FapR is a bacterial transcription factor that regulates fatty acid synthesis, and the target here was the version from Halanaerobiaceae, possibly a single domain of it. The binding site combined helices, strand edges and loops, offering hydrophobic patches, charged side chains and exposed backbone.

The target sequence was: MKISKRERQKLLKKTLSANPLLTDRELSEKFGVSIQTVRLDRLELGIPEVRERTKSAASAYARLKSVNEGEVIGELISLELDKSAESHLITTKEMALQRSEIVRGHYLFAQANSLAVAVINAKAVLTGSVKLRFHNVVEIGNNIKARAVVKKKINNKYFIEVNIYNADEIVFSGEFIMFAQMEG

The starting design, a 63-residue minibinder with three helices, was: DEELERIAERFLDEYAPGFTPEDREELKKLFFKFKAKNPGIEPERAFSAGLSVLVYRLREANQ

Predicted complex (target, then binder):
Amino acid sequence: MKISKRERQKLLKKTLSANPLLTDRELSEKFGVSIQTVRLDRLELGIPEVRERTKSAASAYARLKSVNEGEVIGELISLELDKSAESHLITTKEMALQRSEIVRGHYLFAQANSLAVAVINAKAVLTGSVKLRFHNVVEIGNNIKARAVVKKKINNKYFIEVNIYNADEIVFSGEFIMFAQMEG
Amino acid sequence: DEELERIAERFLDEYAPGFTPEDREELKKLFFKFKAKNPGIEPERAFSAGLSVLVYRLREANQ
């Protein structure tokens, strides 16, 4: 069913208001028009491209992390303080050795350790000890998914298990003993 | 709850001044979601978590 440009733009604005993360491709498919038509519609409506919005959000996130010293490596996706947390990290060329597609292990550790810190309900957290294993290699462009689970808490001492997956393949496992700074 | 709304607007103004109204509203919803799920969480941490989810979702949408 064809709809007018005016009707299409009203629906596009309403659709993006309800789900602002839809891509131009998804909108193109939804409305049965070319991706270029969707781009023109967005320009006329004053709606920035997803790429520009991504840059704006990433910049804001970087500023916020530096101010609050909350340094989750990757993006924090879920959080239940003192219970569990999840983060995703898309690996980049800078994380691999020169002339290699293989991501350096310390980036996996950094993702895991930063998540173990983030799951603890405290202003300051120190890593005490870690027992870990690297199970499989990670390559540039992989989306690796970490899950931290608080197994035990005794006063300010936390026992946290962190596992990292590339799809369904485990690439890292760690048992973290962390110490929270107690407030007043 | 009035205080939390004020905090959200302050953070939005400080960290998200160039966001579309839609992204601003989505971030605010994410902030309240994280705050509700973690009642004692520092507001700054809840806002950071919300922004993190927004960045992730926008990156997925950018592919």

All structures and binding outcomes were computed by a model rather than measured. Each candidate was compared with the parent sequence, the best design up to that point.

On the target, the site ran from P20 and L21 along a helical stretch between V50 and L64 to the strand around L76, and on to L81 and A118. The binder's third helix supplied most contacts. Below, swapped residues and their immediate backgrounds belong to the binder, and the residues they touch belong to the target.

## Candidate 1: G18N, F19L, S48A

In the binder's first loop, G18 had no steady contact, while F19 lay against the target's S56, A57 and A60. S48, in the third helix, touched L64. Predicted affinity was essentially unchanged, and the parent stayed. N18 grazed S56, L19 no longer reached A60, and A48 still met L64. The smaller side chains apparently preserved enough packing.

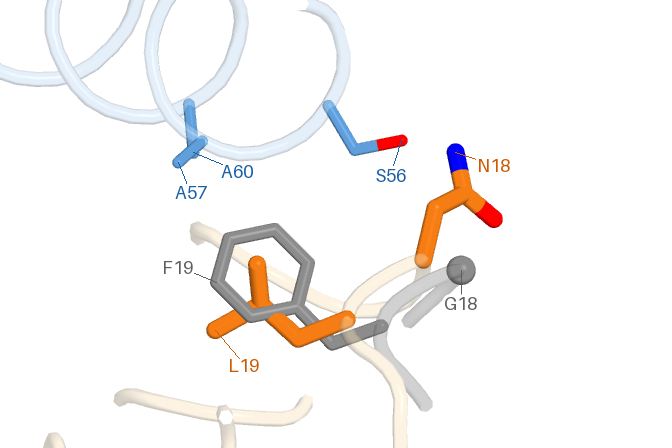
F19L and G18N beside the target's S56, A57 and A60, with old side chains gray, new ones orange and target residues blue. In every panel, a dashed line is a polar contact in that particular model; a bond that most other predictions lack is treated as absent in the text.

## Candidate 2: G18N

This swap alone gave a side chain to the loop glycine, which had no regular partner. It was predicted to be tolerated, without advantage, and was not kept. N18 only brushed the target's S56, probably too lightly to matter.

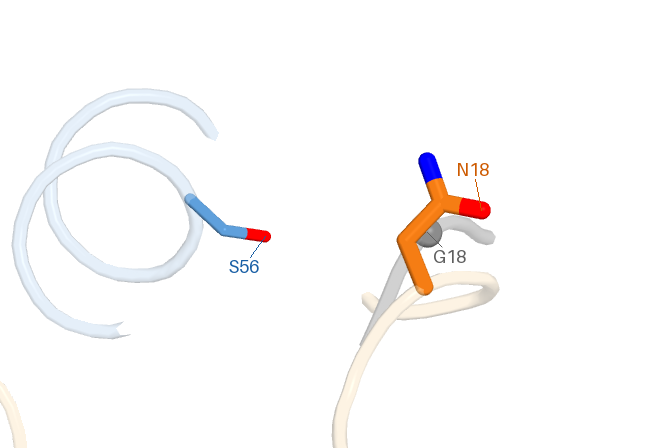
G18N near the target's S56.

## Candidate 3: E26L, N38G, L51R

E26, in the second helix, grazed the target's P20. Loop residue N38 touched L81 and hydrogen-bonded to the backbone of L79 and L81, while L51, in the third helix, rested on A60 and Y61. Predicted affinity decreased sharply, and no reliable binding arrangement emerged. Removing the amide and placing a charge on a hydrophobic patch were both plausible causes, but could not be separated.

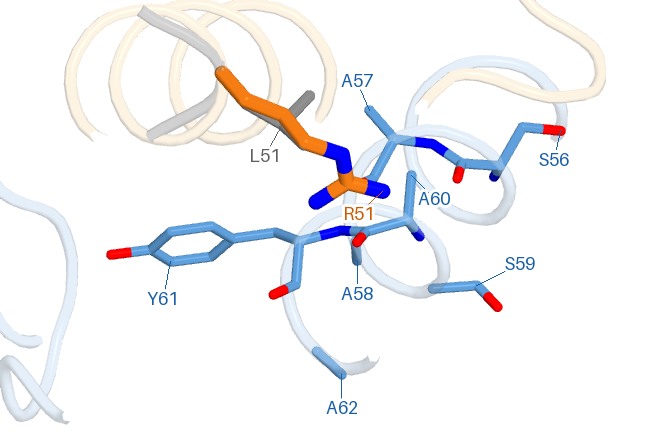
L51R overlaid on the parent's pose, with target residues S56 to A62.

## Candidate 4: I41V

I41, in the binder's second loop, leaned on the target's L81. The candidate ranked lower and could not be placed with confidence. Valine is just one methyl group smaller, suggesting that this hydrophobic contact needed isoleucine's full reach.

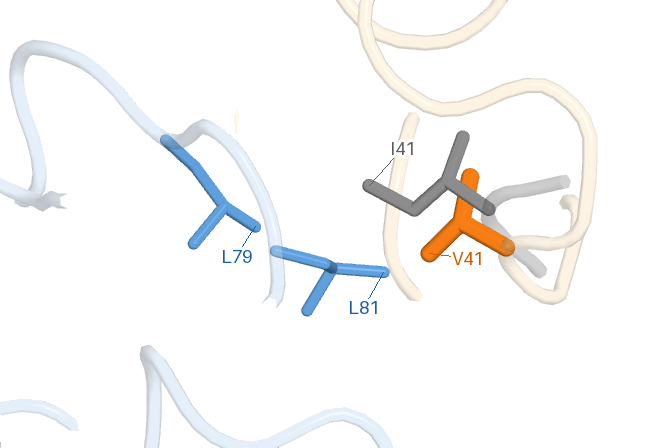
I41V with the target's L79 and L81.

## Candidate 5: V53M

V53 sat in the third helix against the target's I77. The predicted effect was negative. M53 kept that contact and the binder's Y15 gained one with V67, but Y56 lost its hydrogen bond to the target's H88, and contacts with S56 and S78 disappeared. The longer side chain may have nudged the binder out of position.

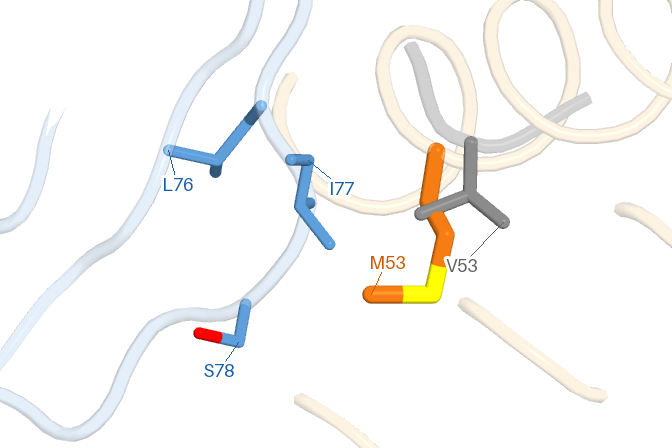
V53M with the target's L76, I77 and S78.

## Candidate 6: R45L

R45, early in the third helix, hydrogen-bonded to the backbone of the target's A118. The swap was predicted to be severely damaging, leaving no dependable pose. Leucine has neither arginine's length nor its hydrogen-bond donors, so the binder had probably lost an anchor.

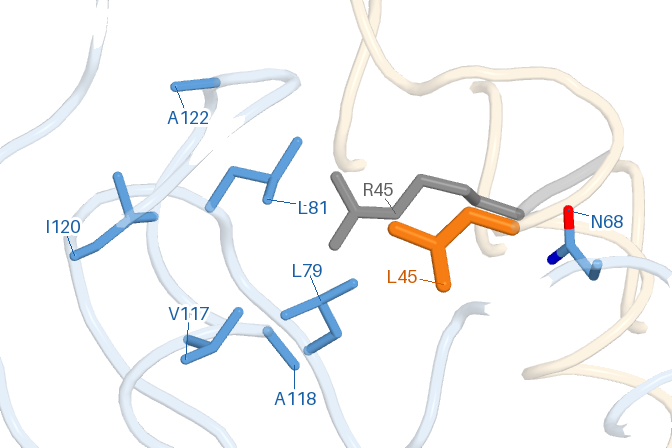
R45L with nearby target residues, including V117, A118 and I120.

## Candidate 7: E44H, S48I, A49V

Along the third helix, E44 grazed the target's N68, S48 touched L64, and A49 just reached L76. Predicted affinity decreased. H44 remained marginal, I48 spanned L64 and N68, and V49 settled against L76. More contact had not helped, perhaps because the bulkier, branched residues crowded the interface or suited the helix less well.

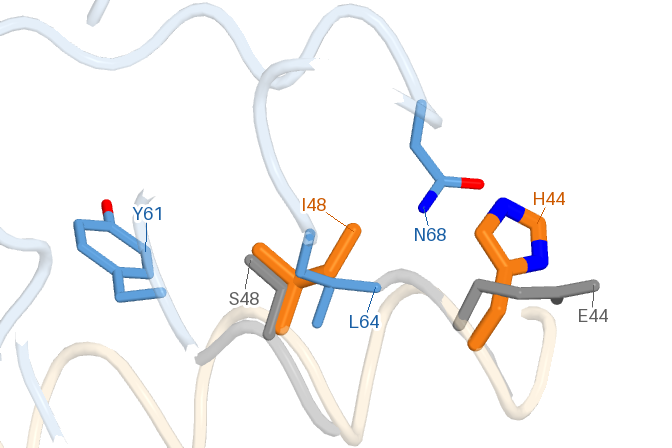
S48I and E44H with the target's Y61, L64 and N68.

## Candidate 8: P17A, S48A, R57K

Loop residue P17 lightly touched the target's R63, while third-helix residues S48 and R57 met L64 and L21, respectively. The candidate ranked higher and became the parent sequence. A17 had no steady contact, and A48 and K57 kept the same partners. The binder's Y15 exchanged its backbone hydrogen bond to R63 for packing against it. Alanine favors helices and plausibly suited a leucine neighbor, but S48A had also appeared in neutral candidate 1, and no single swap could be credited.

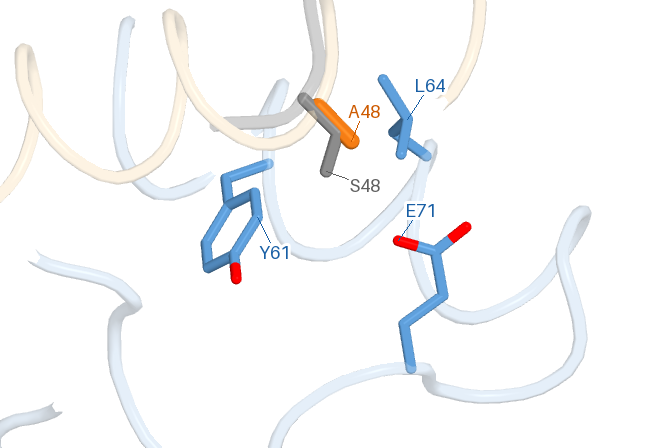
S48A with the target's Y61, L64 and E71.

## Candidate 9: F19S, E44Y, E60F

F19 covered the target's S56, A57 and A60. In the new parent's third helix, E44 hydrogen-bonded to N68 and E60 skimmed N143. The predicted effect was negative. S19 merely grazed S56, Y44 touched N68 without the bond, and F60 found no steady partner. The binder's G18 gained a backbone bond to S56, but packing against R63, P20 and R51 was lost. Stripping hydrophobic cover from the two target alanines was one likely cost.

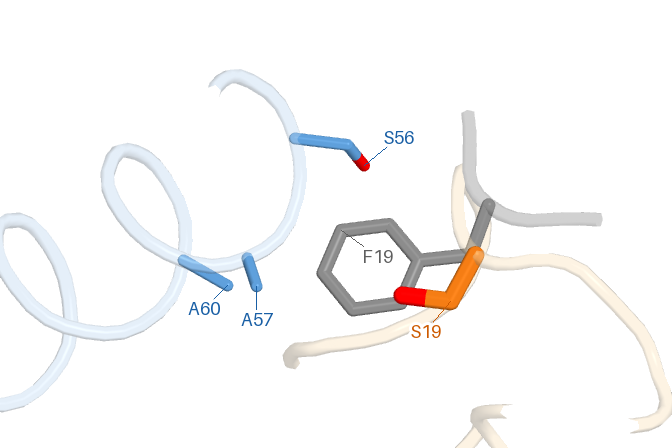
F19S with the target's S56, A57 and A60.

## Candidate 10: E44L

E44 touched and hydrogen-bonded to the target's N68. The candidate ranked level with the parent, which was retained. L44 met L64 instead, so either the hydrogen bond contributed little or the new hydrophobic contact offset its loss.

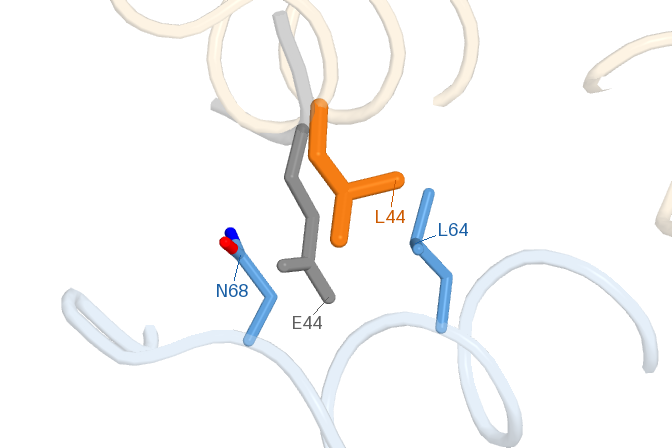
E44L with the target's L64 and N68.

## Candidate 11: E22R, N38Y, V55L

E22, in the second helix, hydrogen-bonded to the target's S17 and touched P20. N38 held the backbone of L79 and L81, and V55 nestled among A57, A58, Y61 and E75. Predicted affinity decreased. R22 bonded to the S17 backbone, Y38 lay against E80 and L81 but kept only the L81 bond, and L55 retained valine's partners. Although the binder's R45 gained a bond to A122, its S52 lost one to Y61, and other residues lost contact with S78 and E80. The larger side chains may have disturbed a close fit.

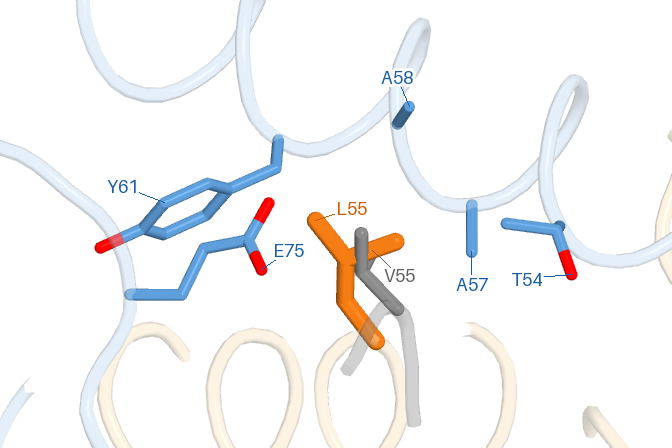
V55L with the target's T54, A57, A58, Y61 and E75.

## Candidate 12: G18N, E22A, E26L

G18 lacked a steady partner. In the second helix, E22 bonded to the target's S17 and touched P20, while E26 grazed L21. The combination was predicted to be advantageous and became the parent sequence. N18 brushed S56, A22 kept P20 without the hydrogen bond, and L26 covered both P20 and L21. Since G18N alone had been neutral, the gain probably came from replacing one or both glutamates with nonpolar residues beside this hydrophobic loop.

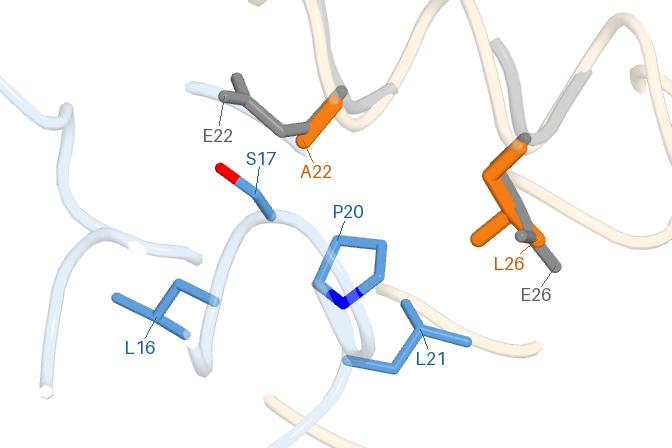
E22A and E26L with the target's L16, S17, P20 and L21.

## Candidate 13: K37Q, F47E, K57G

K37, in the second helix, lay against the target's E80, while third-helix residues F47 and K57 touched L64 and L21. The candidate ranked far lower, with no trustworthy pose. It had removed a positive charge near a glutamate, put an acid beside a leucine and introduced glycine into a helix. Any of these could have contributed.

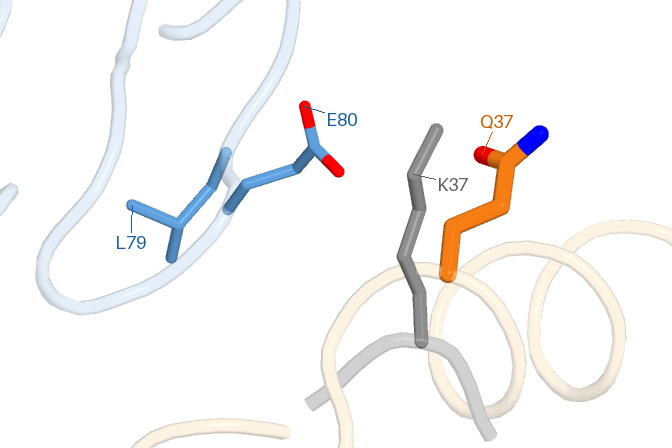
K37Q overlaid on the parent's pose, with the target's L79 and E80.

## Candidate 14: S52G

S52, midway along the third helix, touched the target's Y61 and L76, hydrogen-bonding to Y61 and to the L76 backbone. Predicted affinity decreased. G52 made only glancing contacts with Y61, E75, L76 and I77, and a new contact between the binder's R59 and I90 did not compensate. The small hydroxyl had probably tied the target's helix and strand to the binder, and glycine may also have loosened the helix.

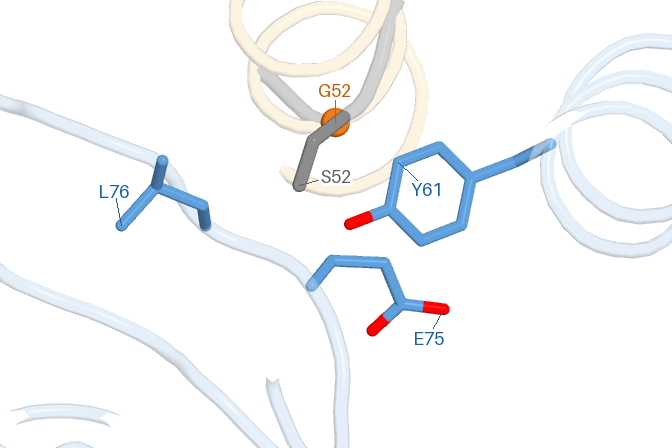
S52G with the target's Y61, E75 and L76.

## Candidate 15: F19L, A48V, G50A

F19 lay across the target's S56, A57 and A60. In the third helix, A48 touched L64 and G50 had no steady target contact. The predicted effect was negative. L19 again missed A60, V48 stayed on L64, and A50 gained no partner. The binder's E14 and Y15 both lost their hold on R63. F19L had been tolerated in candidate 1, which pointed tentatively to added bulk at 48 or 50.

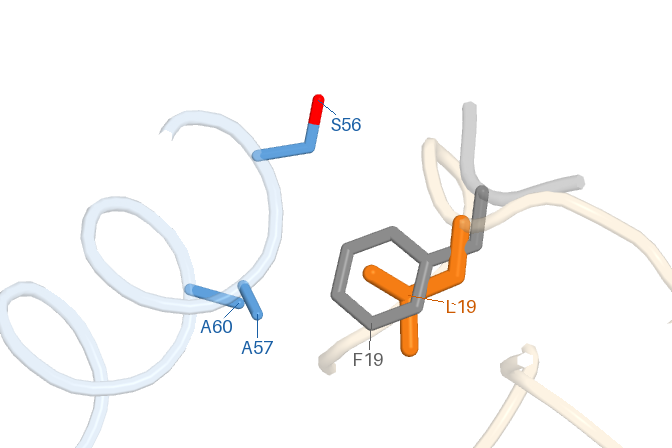
F19L with the target's S56, A57 and A60.

## Candidate 16: R45H, L51Y, V55A

In the third helix, R45 bonded to the target's A118 backbone, L51 rested on A60 and Y61, and V55 sat among A57, A58, Y61 and E75. Predicted affinity fell steeply, and the pose became uncertain. Histidine may have been too short, tyrosine too large or alanine too small, but their effects could not be told apart.

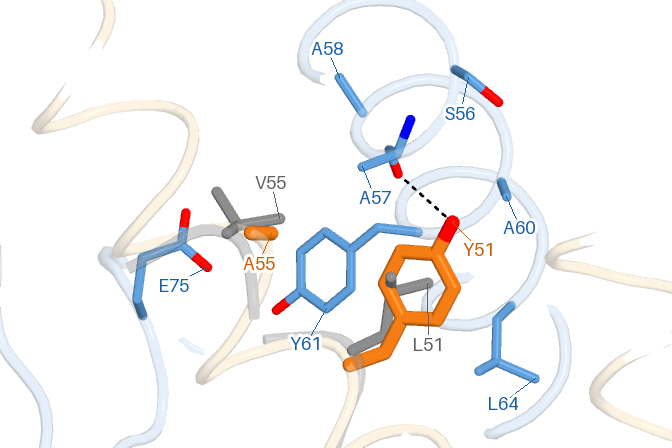
L51Y and V55A with target residues including A57, A58, A60, Y61 and E75.

## Candidate 17: F34V

F34, in the second helix, pressed against the target's S78 and L79. Predicted affinity increased, and this candidate became the parent sequence. V34 itself had no steady target contact. However, the binder's R45 gained a hydrogen bond to the I120 backbone, L51 reached L64, and V53 shifted from I77 to L76. Removing the ring may have let the third helix seat more closely.

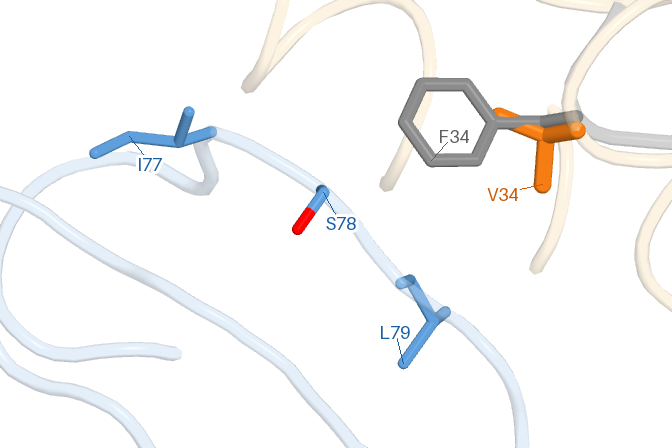
F34V with the target's I77, S78 and L79.

## Candidate 18: Y15F, A22V, N38T

Y15, in the first helix, lay against the target's R63 and L64. A22 touched S17 and P20, and N38 bonded to the backbone of L79 and L81. The swaps were predicted to be highly damaging, and no convincing pose remained. Threonine probably could not reproduce asparagine's two bonds, though the missing tyrosine hydroxyl or the bulkier valine might also have mattered.

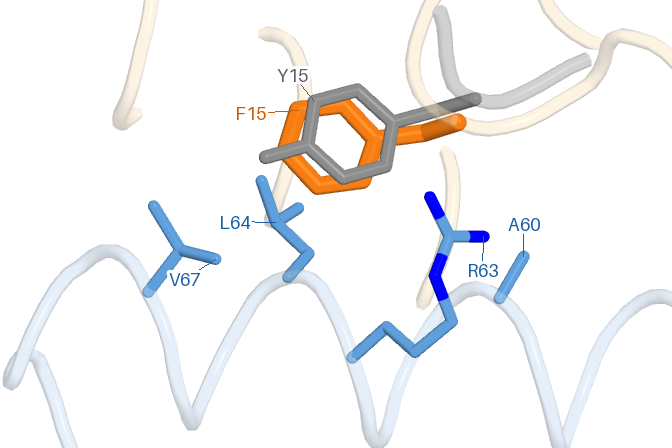
Y15F with the target's A60, R63, L64 and V67.

## The resulting design

Candidate 17 was the best overall, ranking far higher than the start, with a confidently predicted interface. It carried P17A, G18N, E22A, E26L, F34V, S48A and R57K.

Its sequence was: DEELERIAERFLDEYAANFTPADRELLKKLFFKVKAKNPGIEPERAFAAGLSVLVYKLREANQ

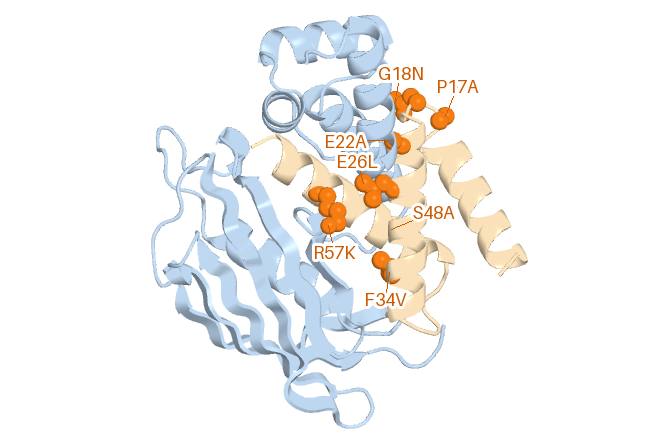
The final complex, with the target pale blue, the binder pale orange and side chains differing from the start as orange spheres.

The predictions favored a closely fitted third helix, with binder residues F47, A48, L51 and V55 covering the target's A57 to L64 surface and V53 meeting the strand. Around it, Y15 lay on R63 and L64, a hydrophobic residue at 19 covered A57, and nonpolar A22 and L26 faced the P20 and L21 loop.

Single swaps gave the clearest guidance. They favored arginine at 45 for the target's backbone at A118, serine at 52 for Y61 and L76, isoleucine at 41 for L81, and valine over larger residues at 34 and 53. Asparagine at 38 also appeared valuable, although it was only changed alongside other positions. Salt bridges from the binder's D23 and R59 to the target's R53 and E75 were present at both start and finish but went untested.

The predictions argued against removing those hydrogen-bonding anchors at 45 and 52 and, less directly, against charges at 47 or 51 and branched residues at 48. Overall, they favored side chains sized to the available space over those that simply touched more of the target.